How does a small helical protein grip a surface made largely of loops? Loops offer exposed backbone groups that need hydrogen-bond partners, and here they are mixed with greasy methionines and scattered charges, so a binder must satisfy several kinds of chemistry at once. The target is a 4Fe-4S ferredoxin-type domain-containing protein from Gammaproteobacteria.

Target sequence: MKTTQRLAERLENPRILSRRRFFSMNWAIERPVDPAPDTSMRVSVCPPPYSAEESAFQSLCSGCGACLSACPVQALSLDAQGKSRFDYAERWCEGCEACAHACPSGALRSDRPWRLAVRAQINTRCTQTNMACGLCAEQCPQQAITLTAGQLPRVDDNCNGCGQCRLSCDMAAITLSL

The starting binder is a 69-residue minibinder: GREEEMKKYFRKFLKFAREQGKRLYNEEKVEELLDKFADEIKTPEEKELYEMLRAQLREMFARLAAAAQ

Predicted structure:
């Protein structure tokens, strides 16, 4: 929705000594300041968007970090084998292709689909069954979410796993899962 | 009808919460935001919607608490 957020300002500094601050933010997509509840210490990752199939990706990705640096929402990290991965528990993908454009080996390419291996799941924290909301359906760039009176929203196969609906859900009713 | 008015009002509250940088993770945060949001009430119609909003959110958190046991 709103796009004039100061991207450069949000982040300023993970480290912070001098101006410690929250780094949560209202970034390019309506992002609340409060962090999501901490439910686990495990890292939930899947292949990045625009990636080659996994076997080829393993050969092509050198772990150089170019895609990590290019991602404006810091959605990518390196796994234990030094390969780039998308963090589907804490992050989202805007489909901007910056990671693919930065990749020098072709492990990520912009001519491959904007598709992640996860799908959105909507749970009973959602108010839709007794108080209409509908934001997730409005924010879904794939139009994969259907609202039916009195029922939780339904996510269909058009979902590409980007996580924007999870980011936009004020009730924290949406998770991404394999 | 009334459902559309309530939806619009709920969305107004959600926008208010985002402007405060808050997500609605738990009932305590929601009650705090509702208390601040009450300052936005300007008409008797908004007062009625506010009371419905507060009741619905309390009911939802009660349901979530019951399911967690």
């Amino acid at each position: 929705m709103k796009t004039t957020q100061r991207l450069a300002e949000r982040l300023e500094n993970p480290r912070i000594l001098s101006r410690r601050r929250f780094f949560s933010m209202n970034w390019a997509i309506e992002r609340p300041v409060d962090p999501a509840p901490d439910t686990s210490m495990r890292v939930s990752v899947c292949p990045p968007p625009y990636s080659a199939e996994e076997s080829a990706f393993q050969s092509l990705c050198s772990g150089c970090g170019a895609c990590l640096s290019a991602c404006p929402v810091q959605a990518l990290s390196l796994d234990a084998q030094g390969k780039s991965r998308f963090d589907y528990a804490e992050r989202w993908c805007e489909g901007c292709e910056a990671c693919a454009h930065a990749c020098p080996s072709g492990a990520l390419r912009s001519d491959r689909p904007w598709r992640l291996a996860v799908r959105a799941q909507i749970n009973t924290r959602c108010t839709q069954t007794n108080m209409a909301c509908g934001l997730c359906a409005e924010q879904c760039p794939q139009q994969a979410i259907t609202l039916t009176a009195g029922q939780l929203p339904r996510v269909d196969d058009n979902c590409n796993g980007c996580g924007q609906c999870r980011l936009s859900c004020d009730m924290a009713a949406i998770t991404l899962s394999l | 009808g009334r459902e559309e008015e309530m939806k619009k009002y709920f969305r107004k509250f959600l926008k208010f919460a985002r402007e405060q940088g808050k997500r609605l993770y738990n009932e305590e945060k929601v009650e705090e935001l509702l208390d601040k949001f009450a300052d936005e009430i300007k008409t008797p119609e908004e007062k009625e919607l506010y009371e419905m909003l507060r009741a619905q959110l309390r009911e939802m958190f009660a349901r979530l608490a019951a399911a967690a046991q």

Every structure and every gain or loss in binding described here is a computed prediction, with no measurement to confirm it. Each mutant is made from, and compared with, the best binder so far, called the working design. Edits always name binder residues.

What happens with K15A and Q56K? Lys15, in the first helix, has no steady target contact, while Gln56, in the third, hydrogen-bonds to target Asn130 and rests on Met131. The modelled interface improves, and this becomes the working design. In a shifted pose, Lys56 keeps Met131 and bonds to the Asn130 backbone. Lysine's flexible reach may suit that loop, though Ala15, still without contacts, could also contribute.

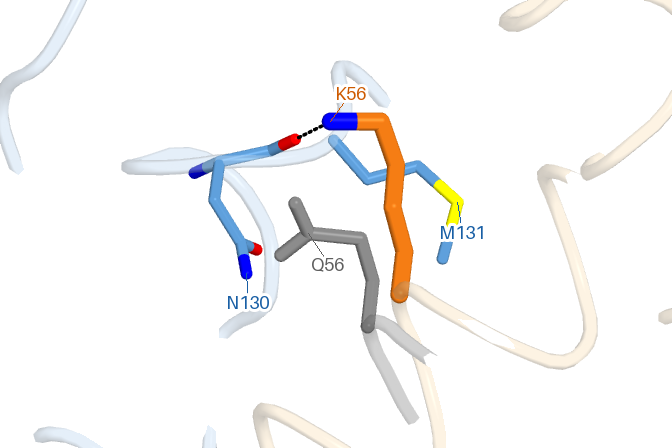
Q56K beside target Asn130 and Met131, with the old side chain gray, the new one orange and target residues blue. In every panel, a dashed line is a polar contact in that particular model; only those that persist from model to model count as bonds in the text.

How about R11G with E19D? Arg11 bonds to the backbone of target Cys133, lies against Leu135 and forms a salt bridge with Glu138; Glu19 has no stable partner. The modelled interface deteriorates. The pose moves, and neither new residue holds the target. Glycine probably costs both those contacts and some helix stability.

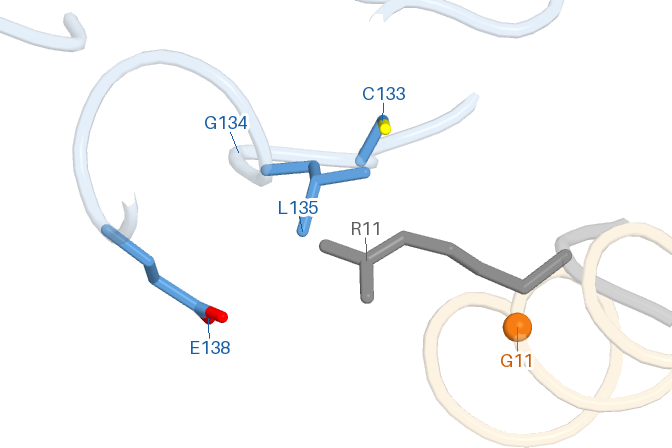
R11G with target Cys133, Gly134, Leu135 and Glu138.

Suppose that same arginine changes through R11F, while L53Q replaces a third-helix leucine resting on target Met131? The modelled interface is essentially unchanged, and the working design stays. In an altered pose, Phe11 covers target Cys133 and Leu135, Gln53 still meets Met131, and binder Lys7 takes up the Cys133 backbone bond. These and other adjustments may offset the lost salt bridge.

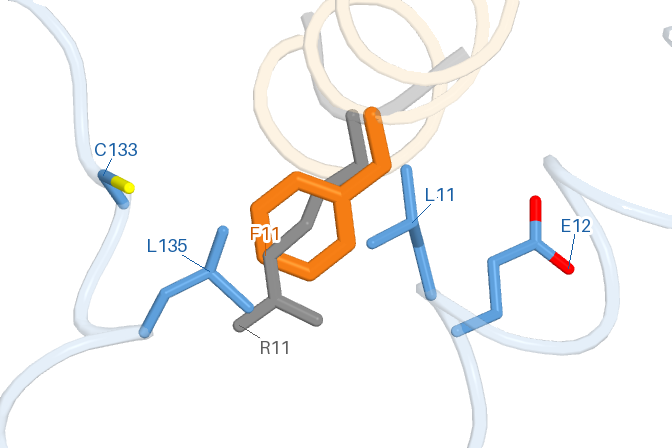
R11F near target Cys133 and Leu135, with the old binder laid onto the new pose.

What do E19R and L64S do? Glu19 makes no lasting contact, and Leu64, in the third helix, leans on target Arg125. Here the modelled interface deteriorates. Arg19 finds no partner, and Ser64 only grazes target Thr124 and Arg125. Serine may be too small to cover the arginine's hydrocarbon stem, despite new bonds to target Asn130 elsewhere.

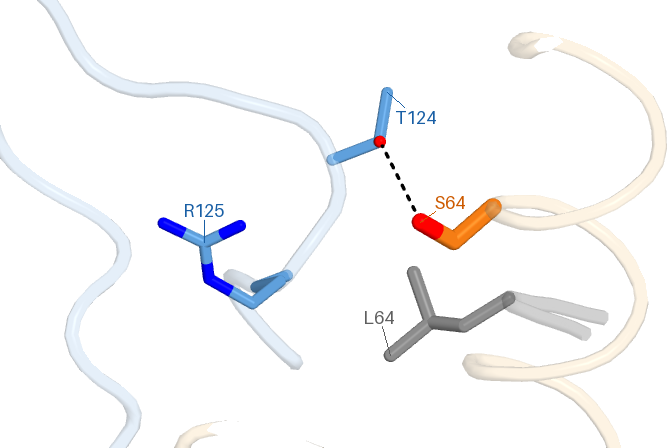
L64S with target Thr124 and Arg125.

And R23Y with L64M? Arg23, in the binder's loop, bonds to the backbone of target Cys169 but sits near the like-charged Arg166; Leu64 lies on target Arg125. This pair makes the modelled interface deteriorate. The binder shifts, Tyr23 settles against target Arg31 and Pro32, and Met64 keeps Arg125. The backbone bond may be worth more than relief from the repulsion.

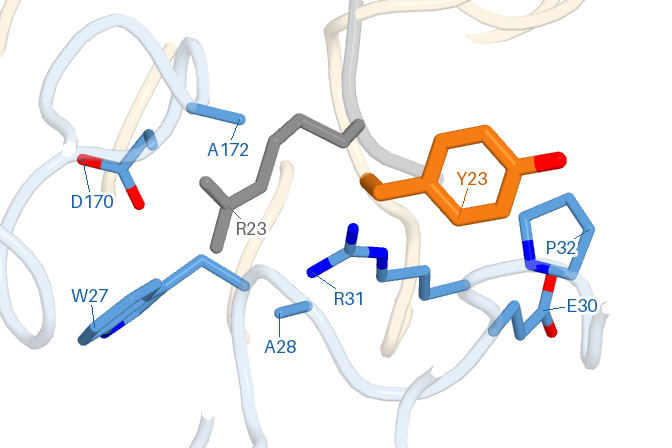
R23Y with target Arg31, Pro32, Asp170 and their neighbours.

Where do E19M and L53F lead? Glu19 is unpartnered, and Leu53 touches target Met131. The modelled interface deteriorates sharply. Met19 makes no steady contact, and Phe53 still touches Met131 in a shifted pose. The contacts do not explain so large a loss, though the ring might crowd its surroundings.

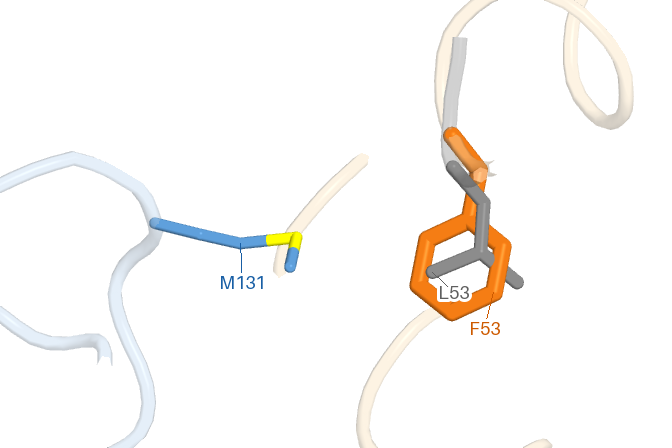
L53F beside target Met131, with the old binder laid onto the new pose.

What comes of F61L and L64V, both in the third helix? Phe61 just brushes target Arg125 and Met171, and Leu64 rests on Arg125. The result is a deterioration of the modelled interface. Leu61 brushes only Arg125, while Val64 keeps its contact. Smaller side chains may fill the space less well, and valine is a poorer helix former.

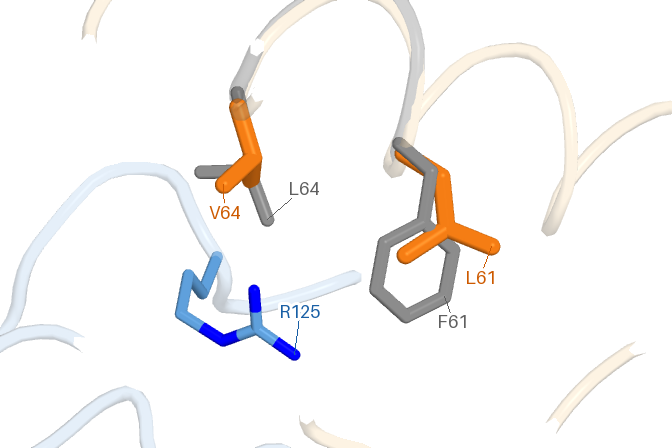
L64V and F61L near target Arg125, with the old binder laid onto the new pose.

Now what of F10R and E19A? Phe10, in the first helix, nestles among target Thr127, Met131 and Cys133, while Glu19 holds nothing. The modelled interface deteriorates greatly. Arg10 reaches the same residues and even hydrogen-bonds to Thr127, but binder Lys7 and Arg18 lose packing. Placing a charge in this largely nonpolar patch is a plausible cause, though Ala19, still without contacts, cannot be excluded.

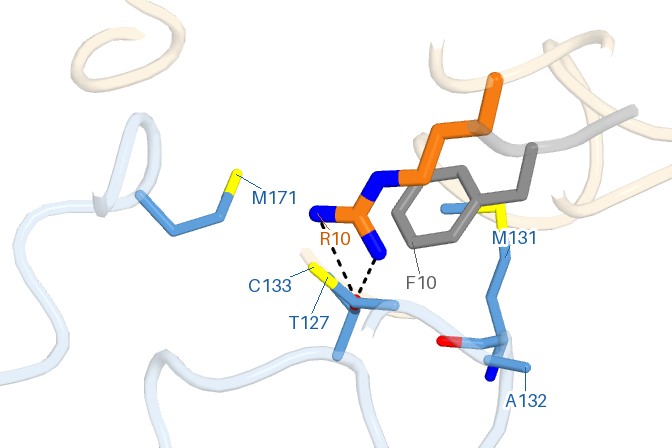
F10R among target Thr127, Met131, Ala132, Cys133 and Met171.

How do R18L and L24Y fare? Arg18, in the first helix, forms a salt bridge with target Asp170. Leu24, in the loop, lies against target Asp170 and Met171, and its backbone bonds to Arg125 and Asp170. The modelled interface deteriorates severely. No reliable pose emerges, so new contacts cannot be read; the missing charge or the bulkier ring could be responsible.

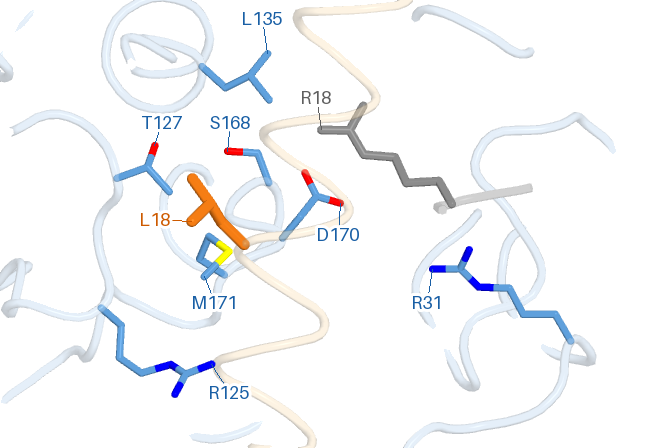
R18L near target Ser168, Asp170 and Met171, with the mutant laid onto the earlier design's pose.

What if Leu24, with those same contacts, changes through L24Q, while M6Q replaces a first-helix methionine that skims target Met131? Deterioration of the modelled interface follows. The binder moves, and neither glutamine keeps a steady contact. Even the backbone bonds at position 24 vanish, suggesting that leucine's fit helps seat the loop.

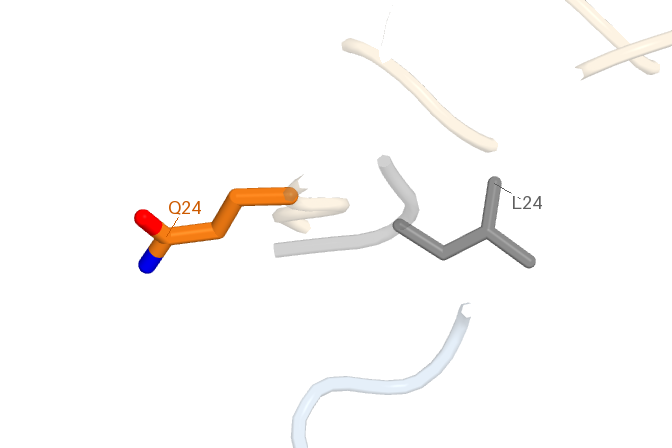
L24Q, with the old binder laid onto the new pose.

What follows from E27A and M60H? Glu27, in the second helix, has no steady target contact, and Met60, in the third, lies on target Thr127 and Met171. The modelled interface improves, and both edits enter the working design. His60 retains Thr127 and bonds to the backbone of target Arg125, while binder Phe61 now meets Met171 and Leu24 loses its packing against Asp170. Histidine plausibly helps by combining packing with a hydrogen bond, although Ala27, which touches nothing, may share the credit.

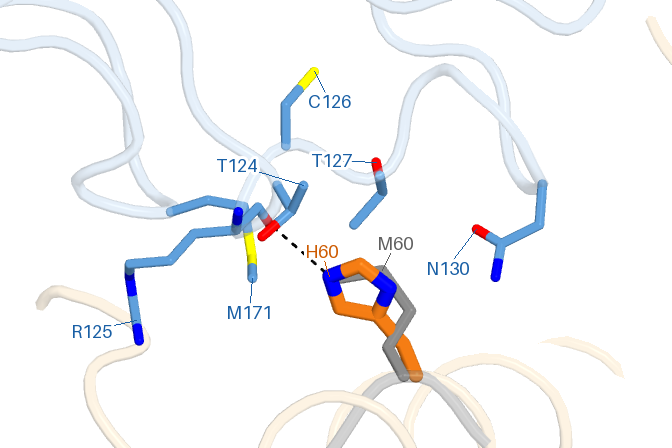
M60H with target Arg125, Thr127, Met171 and nearby residues.

How does the loop respond to R23T and L24D? Arg23 now bonds to the backbone of target Arg166 and Leu167; Leu24 keeps its backbone bonds and rests on target Met171. The modelled interface deteriorates. With the pose shifted, Thr23 has no partner and Asp24 merely grazes target Trp27 and Ile29. Threonine probably lacks reach, and aspartate seems ill suited beside target Asp170.

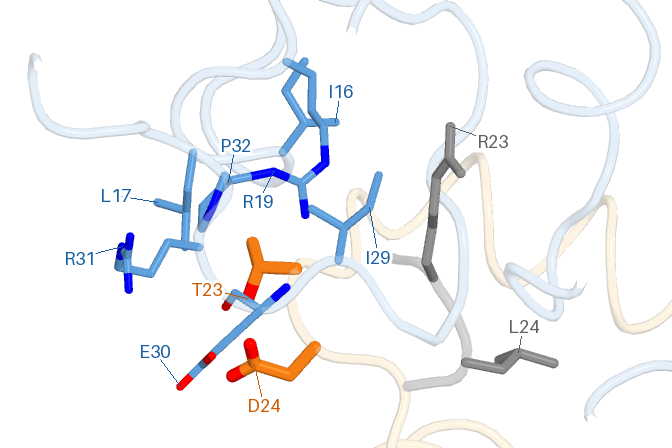
R23T and L24D near target Ile29, Glu30, Arg31 and Pro32, with the old binder laid onto the new pose.

What about K7L and R63Y? Lys7, in the first helix, touches target Ala132, and Arg63, in the third, bonds to the Thr124 backbone. With these edits the modelled interface deteriorates. In a changed pose, Leu7 meets both Ala132 and Cys133, but Tyr63 scarcely reaches Thr124. The added packing may not repay the lost hydrogen bond.

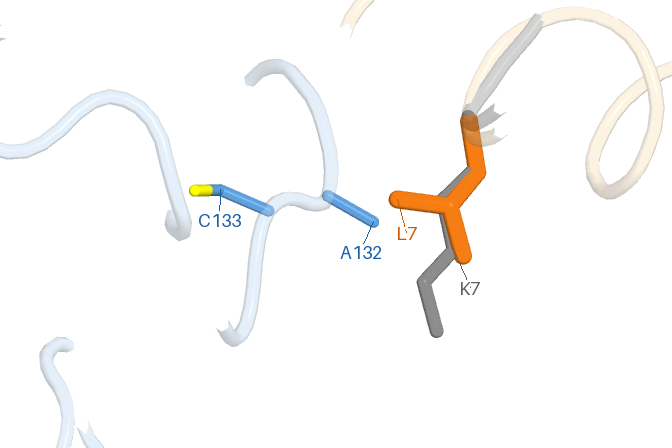
K7L beside target Ala132 and Cys133, with the old binder laid onto the new pose.

What do F10H and Y25G bring? Phe10 occupies the target's Thr127, Met131 and Cys133 patch, while Tyr25, in the loop, covers target Ala172 and bonds to Arg125 through its own backbone. The modelled interface deteriorates markedly, and no trustworthy pose is left to inspect. A more polar ring may suit the patch poorly, and glycine may loosen the loop.

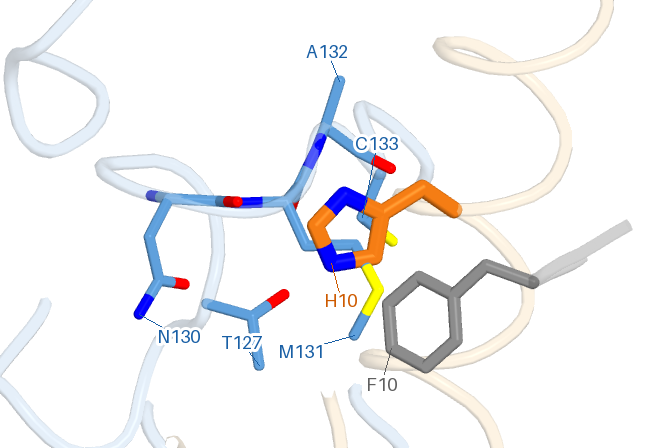
F10H near target Thr127, Met131 and Cys133, with the mutant laid onto the earlier design's pose.

And if F10I alters that same phenylalanine while R23H replaces the arginine bonded to the backbone of target Arg166 and Leu167? The modelled interface deteriorates by a wide margin. The pose shifts, Ile10 keeps only target Met131, and His23 hardly touches Asp170. Isoleucine is nonpolar but apparently cannot span the patch, and histidine seems too short to stand in for arginine.

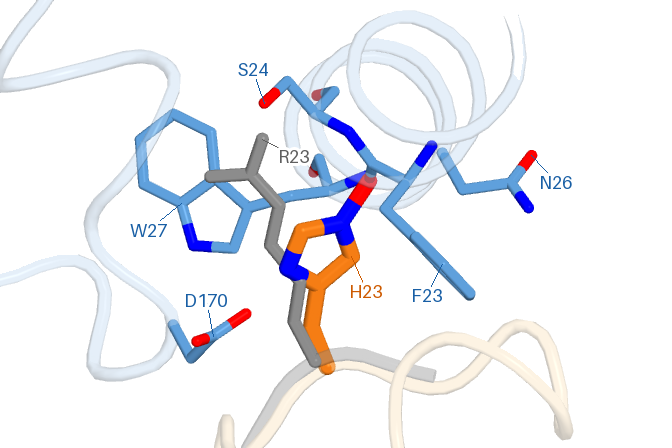
R23H near target Trp27 and Asp170, with the old binder laid onto the new pose.

What happens when K56Q and H60M restore two starting residues? Lys56 and His60 bond to the backbone of target Asn130 and Arg125, respectively, and rest on Met131 and Thr127. The modelled interface deteriorates. Gln56 and Met60 keep that packing but make neither bond. Since binder Ala15 and Ala27 remain, this supports a contribution from Lys56 and His60 as a pair, without separating them.

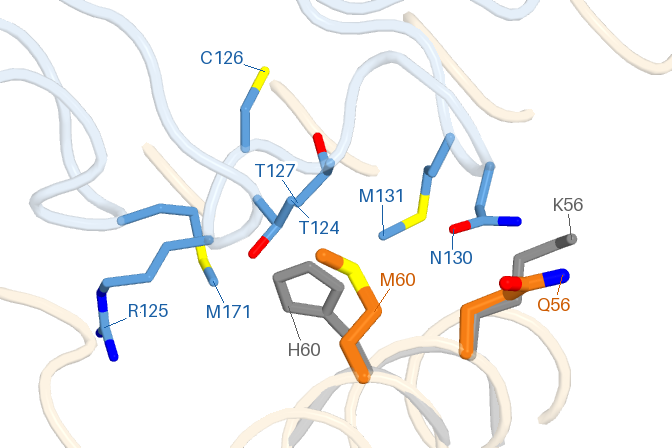
H60M and K56Q near target Arg125, Thr127, Asn130 and Met131, with the old binder laid onto the new pose.

The best design overall carries K15A, Q56K, E27A and M60H, and its confidently modelled interface improves greatly on the start.

Final sequence: GREEEMKKYFRKFLAFAREQGKRLYNAEKVEELLDKFADEIKTPEEKELYEMLRAKLREHFARLAAAAQ

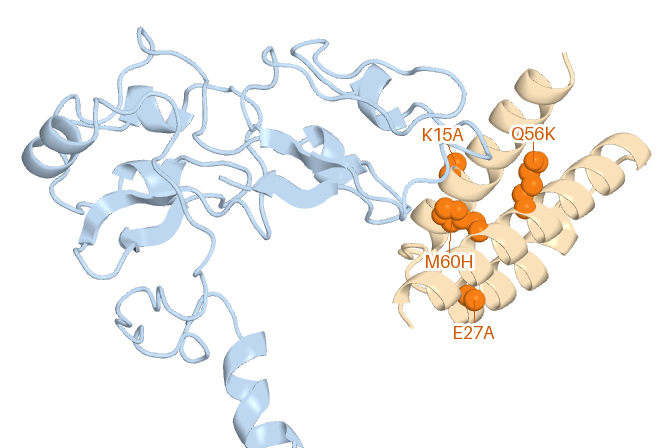
The whole final complex, with the target pale blue, the binder pale orange and side chains that differ from the start as orange spheres.

So what does this target want? Allowing that the edits came in pairs, the predictions favor a broad nonpolar ring, Phe10, over target Thr127, Met131 and Cys133, and a seated loop in which Leu24 and Tyr25 offer their backbone to the target. They favor hydrogen-bond donors that reach the target's backbone, namely Arg23, Lys56, His60 and Arg63, along with Arg18 opposite target Asp170 and Leu64 against target Arg125. Position 11 appears to accept arginine or phenylalanine, both large enough to cover target Leu135. They disfavor charged or smaller residues at position 10, polar replacements for Leu24, shorter side chains at 23, and glycine at contact positions. Phenylalanine at 53 is suspect, and so is changing Glu19: it makes no steady contact, yet the modelled interface deteriorates in every mutant that replaces it.